# Editing a minibinder against a Lactococcus transposase-like protein

The target is a UPF0236 family transposase-like protein from Lactococcus, possibly just one domain of it.

Target sequence: MSFSEETFQIEIRELYIQKFIKKMKQVDREQGALLEKEGWFYKETAERRVMFTFGEVVLVRRCYVKKGKRRYPVDEYLGLEPYSRYSKELLYKIAVTAVDLTCRKAAAHFKELLQLDISKDTVCKARKLATQLYKEREDYRFFTKKNLSRRRLKYFI

Starting 64-residue minibinder: MREILSKLSRWELSDVKIDSFDMLSYEIRKAKRKGISKEEKEEAKKKMKEIIKIMIIVKKLLEQ

The two are predicted to dock like this:
Amino acid sequence: MSFSEETFQIEIRELYIQKFIKKMKQVDREQGALLEKEGWFYKETAERRVMFTFGEVVLVRRCYVKKGKRRYPVDEYLGLEPYSRYSKELLYKIAVTAVDLTCRKAAAHFKELLQLDISKDTVCKARKLATQLYKEREDYRFFTKKNLSRRRLKYFI
Amino acid sequence: MREILSKLSRWELSDVKIDSFDMLSYEIRKAKRKGISKEEKEEAKKKMKEIIKIMIIVKKLLEQ
Repeated sequence: MSFSEETFQIEIRELYIQKFIKKMKQVDREQGALLEKEGWFYKETAERRVMFTFGEVVLVRRCYVKKGKRRYPVDEYLGLEPYSRYSKELLYKIAVTAVDLTCRKAAAHFKELLQLDISKDTVCKARKLATQLYKEREDYRFFTKKNLSRRRLKYFI
Repeated sequence: MREILSKLSRWELSDVKIDSFDMLSYEIRKAKRKGISKEEKEEAKKKMKEIIKIMIIVKKLLEQ
């Protein structure tokens, strides 16, 4: 049996997922306690599937209600958009990658390099969102200004 | 097992729900792993059955 870098990376991904889930359980308990002190009531424990830069995770976390409003402290901690299946950081990475590539090519690169199945339509949406949300961040603004002049060099990365 | 779980507060039952779901999810991922031995796969399935029993009890208690 020979060593496989792919197998080893899968093992490490499982460790990332376990560590992340442990931290989210801590956030859920800590932020939930704060919400109860502020008069929010525990309603239910619900599941949410989200893709992160390190893989897909099903979050199981508490929902709190007050006067008809619902809050999920874990989702707020993570900055998740309503109904989004992608983390904020993954959307940012997709947008940055798509500056130099077509949406189809960017999706293929995420699948090959990160083993994340992201549709070309999702890449296109992330690119539009990034134009609006991240246009003033220096990292994104710097890459956008220089990417056209350096496109040939990045072809080989 | 049911007697122990029935003594828990609603909050404590929600913790058991969260933990049991994470444990079940882990065993499912383990059973699907490439290169897993037949013995390890059967052990994971055995653990899944025990975890599901707990999840059913917790669901019923939370619905009361």

The site combines a helical stretch of the target, bearing Glu14, Ile21, Lys25 and Arg29, with strands bearing Tyr42, Thr45, Glu47, Val58, Val60 and Arg62. The binder meets it mainly with its second helix. All structures and outcomes here come from a prediction model, and no binding has been measured.

## Leucine in place of Phe21, phenylalanine in place of Tyr26

On the binder's second helix, Phe21 rests against the target's Glu47, Val58 and Val60, and Tyr26 against its Glu14. What happens with leucine at 21 and phenylalanine at 26?

The candidate scores below the starting design and cannot be placed reliably on the target. Neither edit can be blamed individually, and neither is kept.

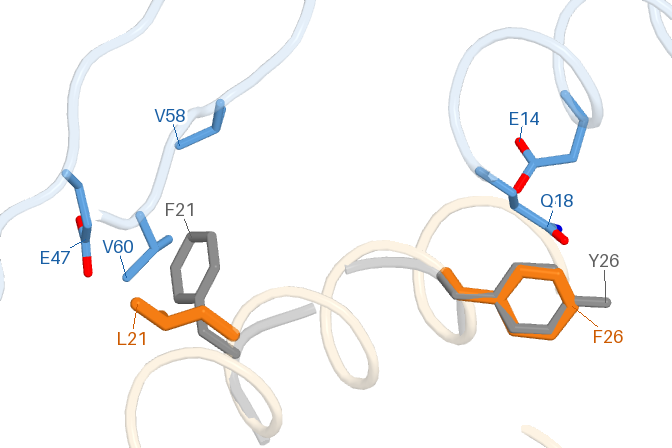
Leu21 and Phe26 overlaid on the earlier pose near target Glu14, Glu47, Val58 and Val60, with old side chains gray, new ones orange and target residues blue. Throughout, dashed lines are the polar contacts of just the one model drawn; the text goes by what most predictions agree on, which may be fewer bonds.

## Arginine in place of Lys49

Lys49, on the binder's third helix, has no lasting contact with the target. Does arginine make a difference?

Predicted binding is about the same, and lysine stays. Arginine keeps the positive charge and finds no steady partner either.

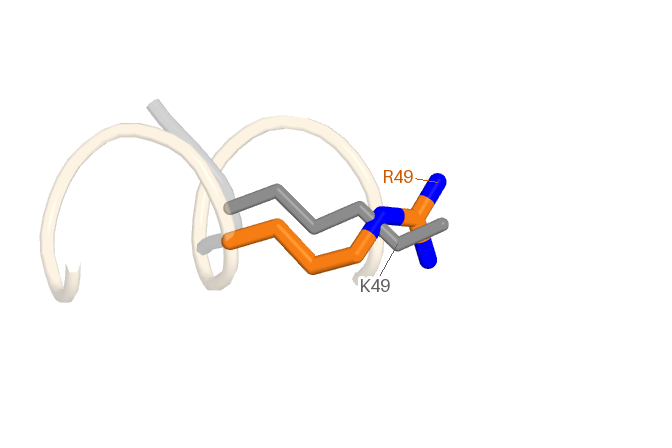
Arginine in place of Lys49, with no target residue close enough to draw.

## Glutamine in place of Trp11

The binder's Trp11, on the second helix, lies against the target's Glu36, Arg62 and Tyr64. How does glutamine fare here?

The edit is predicted to diminish binding and is dropped. No dependable pose emerges, perhaps because a slim polar side chain cannot replace the broad surface of tryptophan's rings.

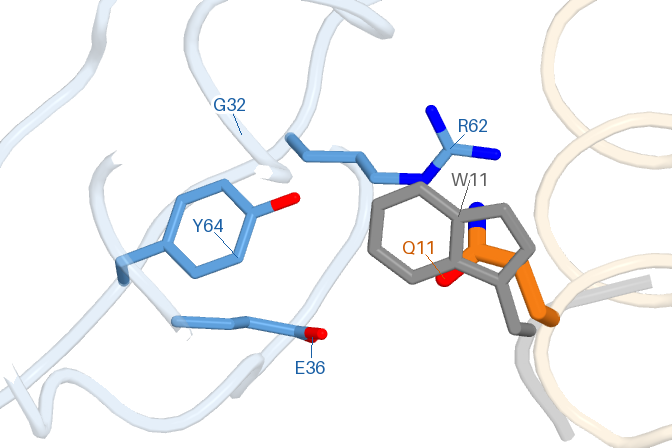
Glutamine in place of Trp11, overlaid on the earlier pose near target Glu36, Arg62 and Tyr64.

## Glutamine in place of Lys17

Lys17, on the same binder helix, leans on the target's Thr45 and hydrogen-bonds to its backbone. What does uncharged glutamine do?

The calculation shows no real preference, so the starting design stands. Gln17 also hydrogen-bonds to Thr45, suggesting that the positive charge is dispensable.

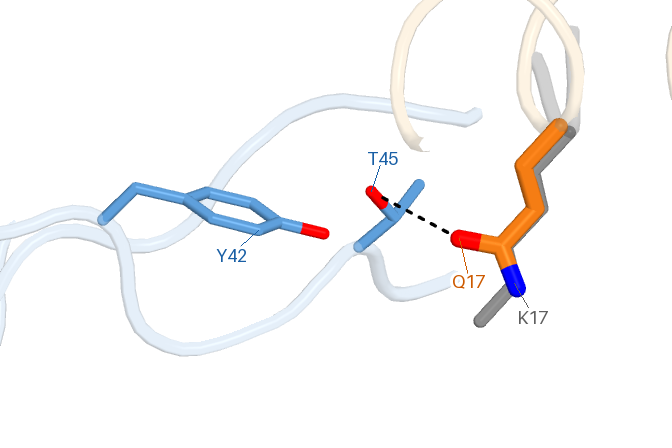
Glutamine in place of Lys17, beside target Tyr42 and Thr45.

## Tyrosine in place of Lys17

What if the binder's Lys17, with its contacts to the target's Thr45, becomes tyrosine?

This candidate scores above the starting design and becomes the best design so far. Tyr17 packs against the target's Val60 and hydrogen-bonds to its Glu47. A ring tipped with a hydroxyl seems to suit these adjacent nonpolar and acidic residues, which neither lysine nor glutamine engages.

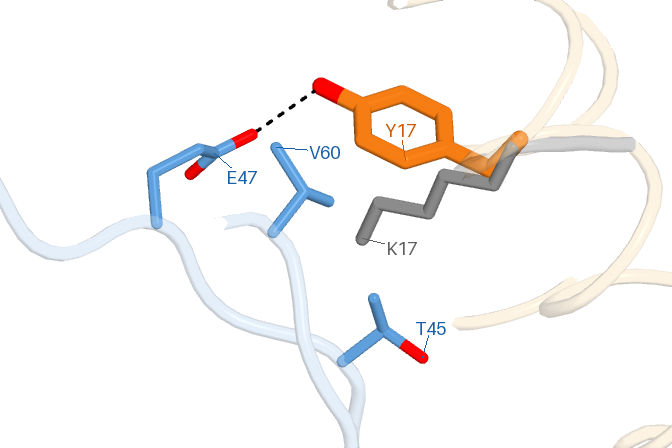
Tyrosine in place of Lys17, with target Thr45, Glu47 and Val60.

## Glutamine in place of Leu62

Leu62, on the binder's third helix, only grazes the target's Tyr42. What comes of putting glutamine there?

The modelled interface improves, and the edit is carried forward. Gln62 hydrogen-bonds to Tyr42, which leucine's side chain cannot do, and the binder's Ser14 and Lys59 gain hydrogen bonds to the target's Thr45. These apparently outweigh two losses: binder Ile18 leaves target Val60, and binder Asp19 loses a salt bridge to target Arg29.

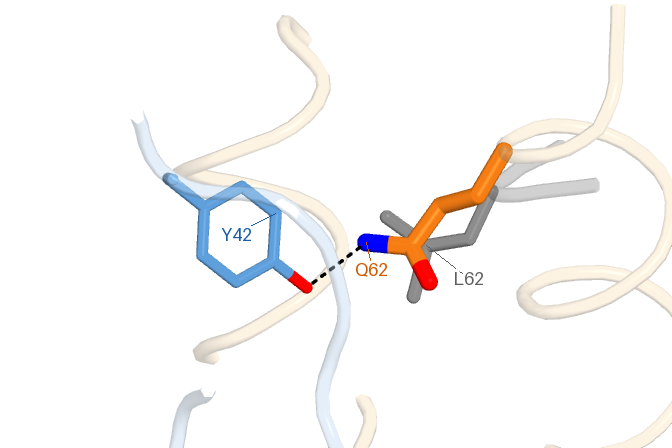
Glutamine in place of Leu62, next to target Tyr42.

## Alanine in place of Tyr26

In the best design so far, the binder's Tyr26 no longer touches the target consistently. Does trimming it to alanine matter?

The candidate scores about level, and tyrosine is retained. Ala26 makes no steady contact either, so the ring seems to contribute little at this stage.

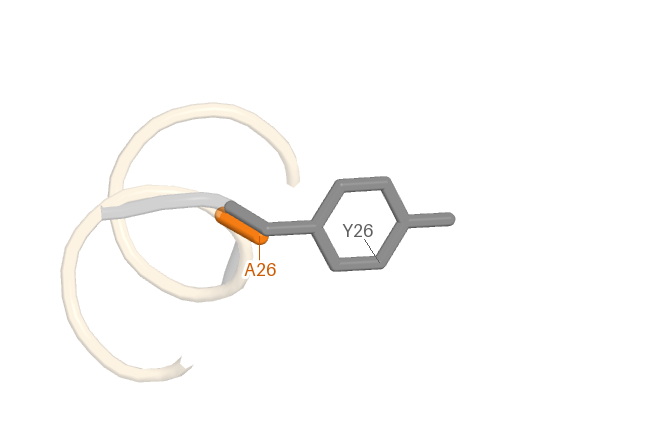
Alanine in place of Tyr26, with no target residue within drawing range.

## Alanine in place of Phe21

The binder's Phe21 now sits against the target's Val58 and Val60. What is the effect of alanine here?

The edit is predicted to boost binding and joins the best design so far. Ala21 still touches Val60. The binder's Ile18, Asp22 and Tyr26 settle against the target's Val60, Ile21 and Glu14 respectively, while binder Ser14 loses its bond to target Thr45.

Removing bulk may let the helix seat better. This is no simple rule of size, since the earlier leucine candidate scores lower, albeit with a second edit and in a different background.

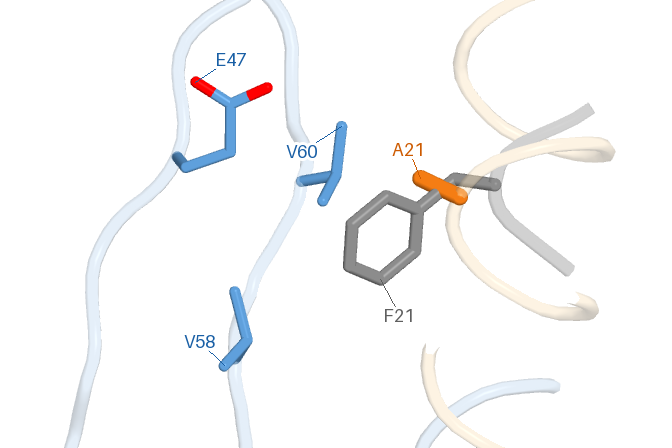
Alanine in place of Phe21, facing target Glu47, Val58 and Val60.

## Arginine in place of Lys49, in the updated design

The binder's Lys49 still has no regular partner on the target. How does arginine compare in this setting?

The modelled interface is essentially unchanged, and the edit is set aside. Arg49 again stays out of steady contact.

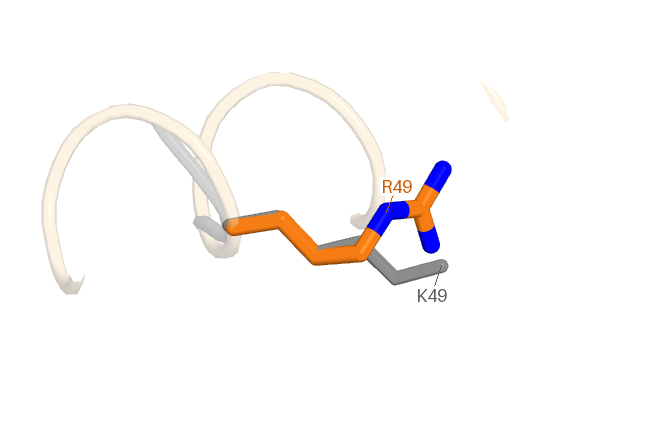
Arginine in place of Lys49, with no target residue near enough to show.

## Glutamate in place of Asp19

Asp19, on the binder's second helix, forms a salt bridge with the target's Lys25. What does the longer glutamate bring?

Predicted binding holds roughly steady, so aspartate remains. Glu19 keeps the bridge and adds packing against Lys25, while binder Arg33 loses a bridge to target Glu14. Either acid appears to serve.

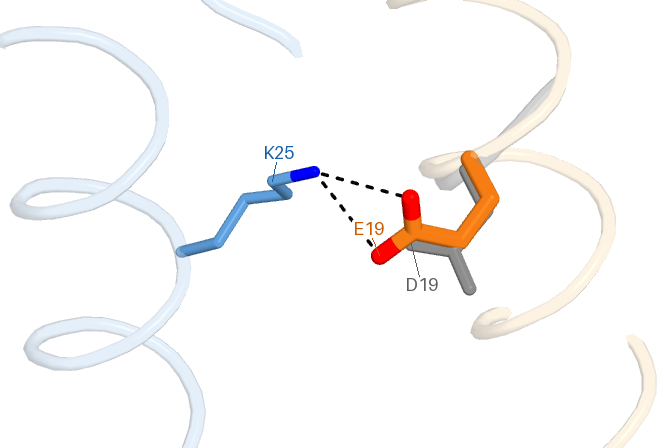
Glutamate in place of Asp19, beside target Lys25.

## Glutamine in place of Arg10

The binder's Arg10, early in the second helix, lies along the target's Tyr42 and hydrogen-bonds to the backbone of its Lys43. How does glutamine compare?

The calculation disfavors it, and arginine stays. Gln10 merely brushes Tyr42 and lacks the backbone bond. Binder Trp11 also leaves Tyr42, though binder Asp22 gains packing on target Lys25. Arginine's reach probably helps secure this end of the helix.

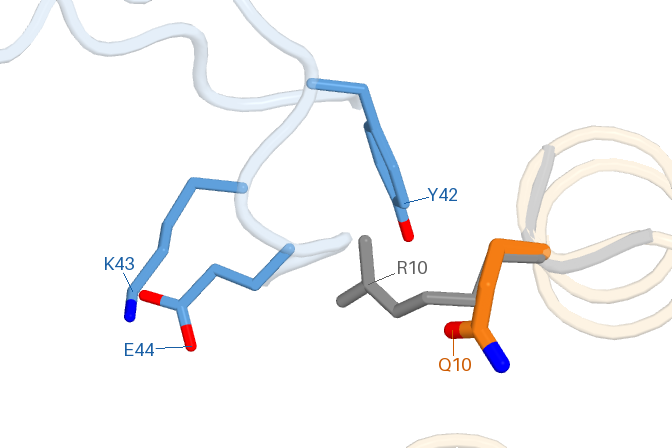
Glutamine in place of Arg10, with target Tyr42, Lys43 and Glu44.

## Asparagine in place of Trp11

The binder's Trp11 currently packs against the target's Tyr42 and Arg62. What follows if it becomes asparagine?

The modelled interface deteriorates, and the edit is discarded. Asn11 only skims the target's Glu36, Tyr42 and Arg62. New hydrogen bonds from binder Arg10 and Ser14 to the target's strands do not compensate. As with glutamine, the likely cost is the lost aromatic surface.

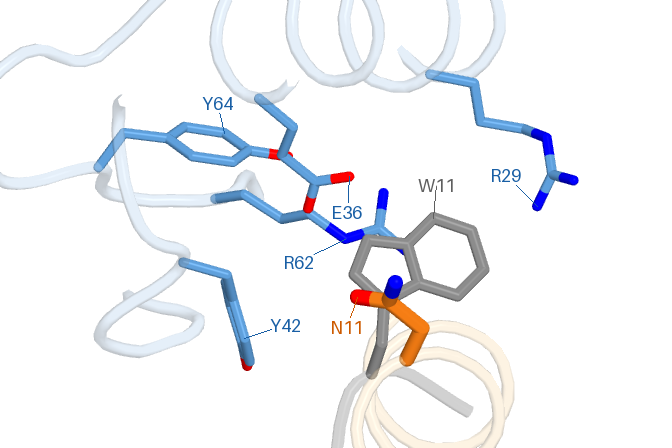
Asparagine in place of Trp11, near target Glu36, Tyr42, Arg62 and Tyr64.

## Tyrosine in place of Asp15

Asp15, on the binder's second helix, makes salt bridges with both Arg29 and Arg62 of the target. What does tyrosine do between them?

The candidate scores far below the best design so far and is rejected. It has no trustworthy pose. A bulky neutral ring presumably cannot stand in for a compact acid that pairs with two positive charges.

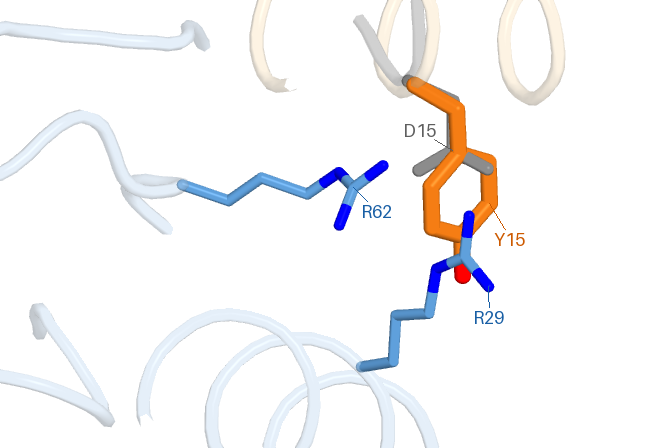
Tyrosine in place of Asp15, overlaid on the earlier pose near target Arg29 and Arg62.

## Isoleucine in place of Arg29

The binder's own Arg29, late in the second helix, forms a salt bridge with the target's Glu14 and rests on its Ile17. How does nonpolar isoleucine fare?

It is predicted to diminish binding and is not adopted. Ile29 touches Glu14 but cannot pair with its charge, and binder Tyr26 loses contact with that glutamate. The missing salt bridge is a plausible cause.

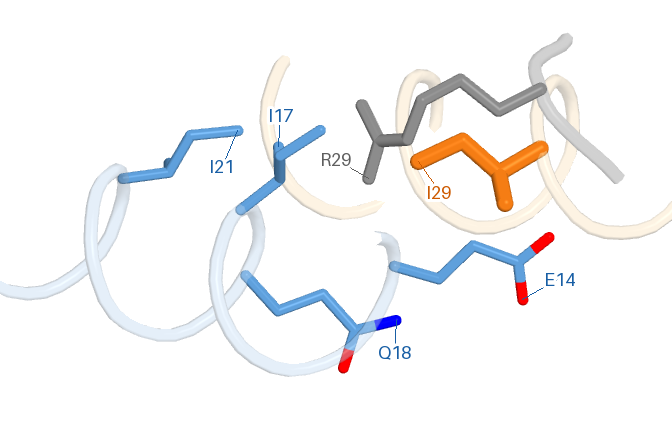
Isoleucine in place of Arg29, with target Glu14, Ile17, Gln18 and Ile21.

## Leucine in place of Lys59

From the binder's third helix, Lys59 hydrogen-bonds to the backbone of the target's Thr45. What changes with leucine?

The modelled interface deteriorates sharply, so lysine is kept. Leu59 has no side-chain donor and makes no lasting contact. The distant bridge from binder Arg29 to target Glu14 also disappears, suggesting that Lys59 helps position the whole binder.

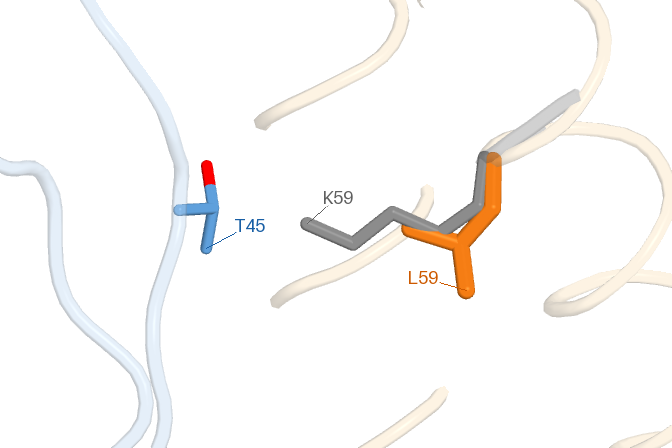
Leucine in place of Lys59, near target Thr45.

## Asparagine in place of Asp22, tyrosine in place of Ser25

On the binder's second helix, Asp22 touches the target's Ile21 and forms a salt bridge with its Lys25, while Ser25 has no steady partner. What do asparagine at 22 and tyrosine at 25 do together?

The pair is favored by the calculation, and both edits are carried forward. Asn22 stays on Ile21 without the bridge, and binder Ile18 leaves target Lys25. Tyr25 covers the target's Glu47, Val58 and Val60 and hydrogen-bonds to Glu47. That added coverage could explain the gain, but neither edit is tested alone.

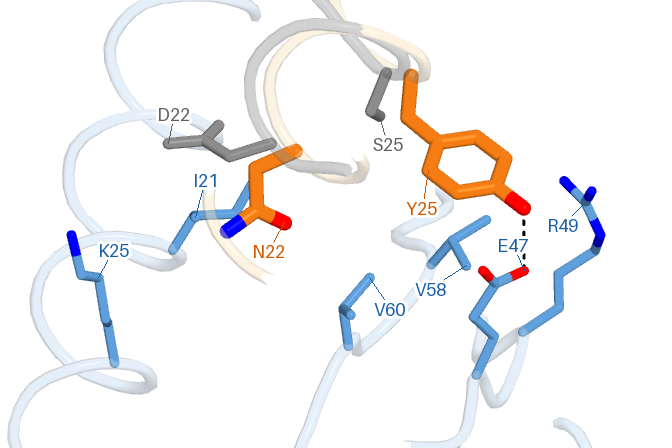
Asn22 and Tyr25 in place of aspartate and serine, with target Ile21, Lys25, Glu47, Val58 and Val60.

## Phenylalanine in place of Arg29

The binder's Arg29 still pairs with the target's Glu14 and lies on its Ile17. What about an aromatic phenylalanine?

The candidate scores below the best design so far, and arginine remains. Phe29 packs against Glu14 with no salt bridge. Binder Arg33 and Lys34 lose their contacts with target Ile10 and Glu6, binder Tyr26 shifts from target Glu14 to Gln18, and binder Asp15 gains a bridge to target Lys25. As with isoleucine, nonpolar contact seems a poor substitute for charge pairing.

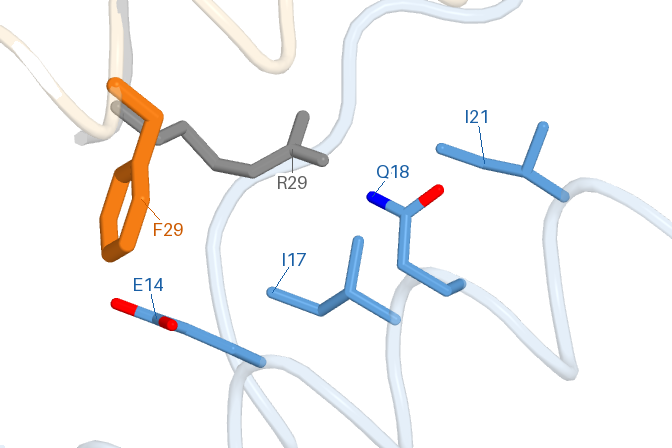
Phenylalanine in place of Arg29, with target Glu14, Ile17, Gln18 and Ile21.

## Tyrosine in place of Lys45

Lys45, on the binder's third helix, makes no sustained contact with the target. Does tyrosine alter the picture?

Predicted binding hardly moves, and the edit is left out. Tyr45 likewise finds no steady partner, probably because it lies outside the interface.

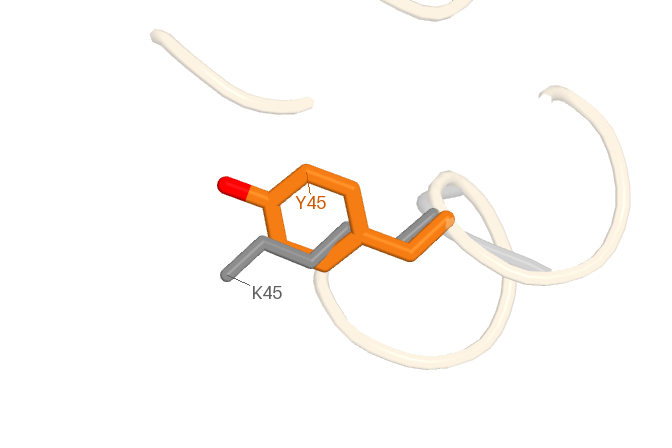
Tyrosine in place of Lys45, with no target residue close enough to draw.

## The best design and what the target wants

The overall best carries Tyr17, Ala21, Asn22, Tyr25 and Gln62. It scores far above the starting design, and its interface is predicted with confidence.

Final sequence: MREILSKLSRWELSDVYIDSANMLYYEIRKAKRKGISKEEKEEAKKKMKEIIKIMIIVKKLQEQ

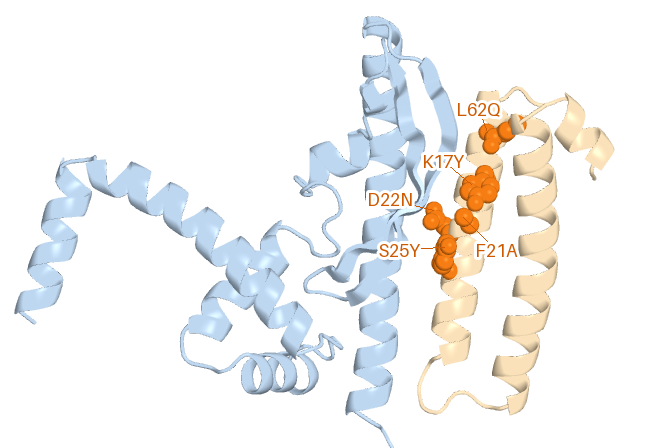
The final complex, with the target pale blue, the binder pale orange and side chains that differ from the start as orange spheres.

The predictions favor a second helix that matches the target patch by patch. At one end, they favor the binder's long Arg10 and broad Trp11 against the target's Tyr42, with the tryptophan also covering target Arg62 and Tyr64. Around the target's Glu47, Val58 and Val60, they favor tyrosine at binder position 17 and a small alanine at 21, with nonpolar Ile18 alongside. Tyr25 is favored too, though only as tested with Asn22.

Charge pairing appears to hold the helical side of the site. The binder's Asp15 meets target Arg29 and Arg62, either acid at binder position 19 meets target Lys25, and binder Arg29 meets target Glu14. On the third helix, the predictions favor hydrogen-bonding side chains: Lys59 for the backbone of target Thr45, and Gln62 for target Tyr42.

They argue against smaller polar residues at binder positions 10 and 11, a neutral ring at 15, nonpolar residues at 29 and leucine at 59. The edits tried at 45 and 49, away from the interface, make little predicted difference.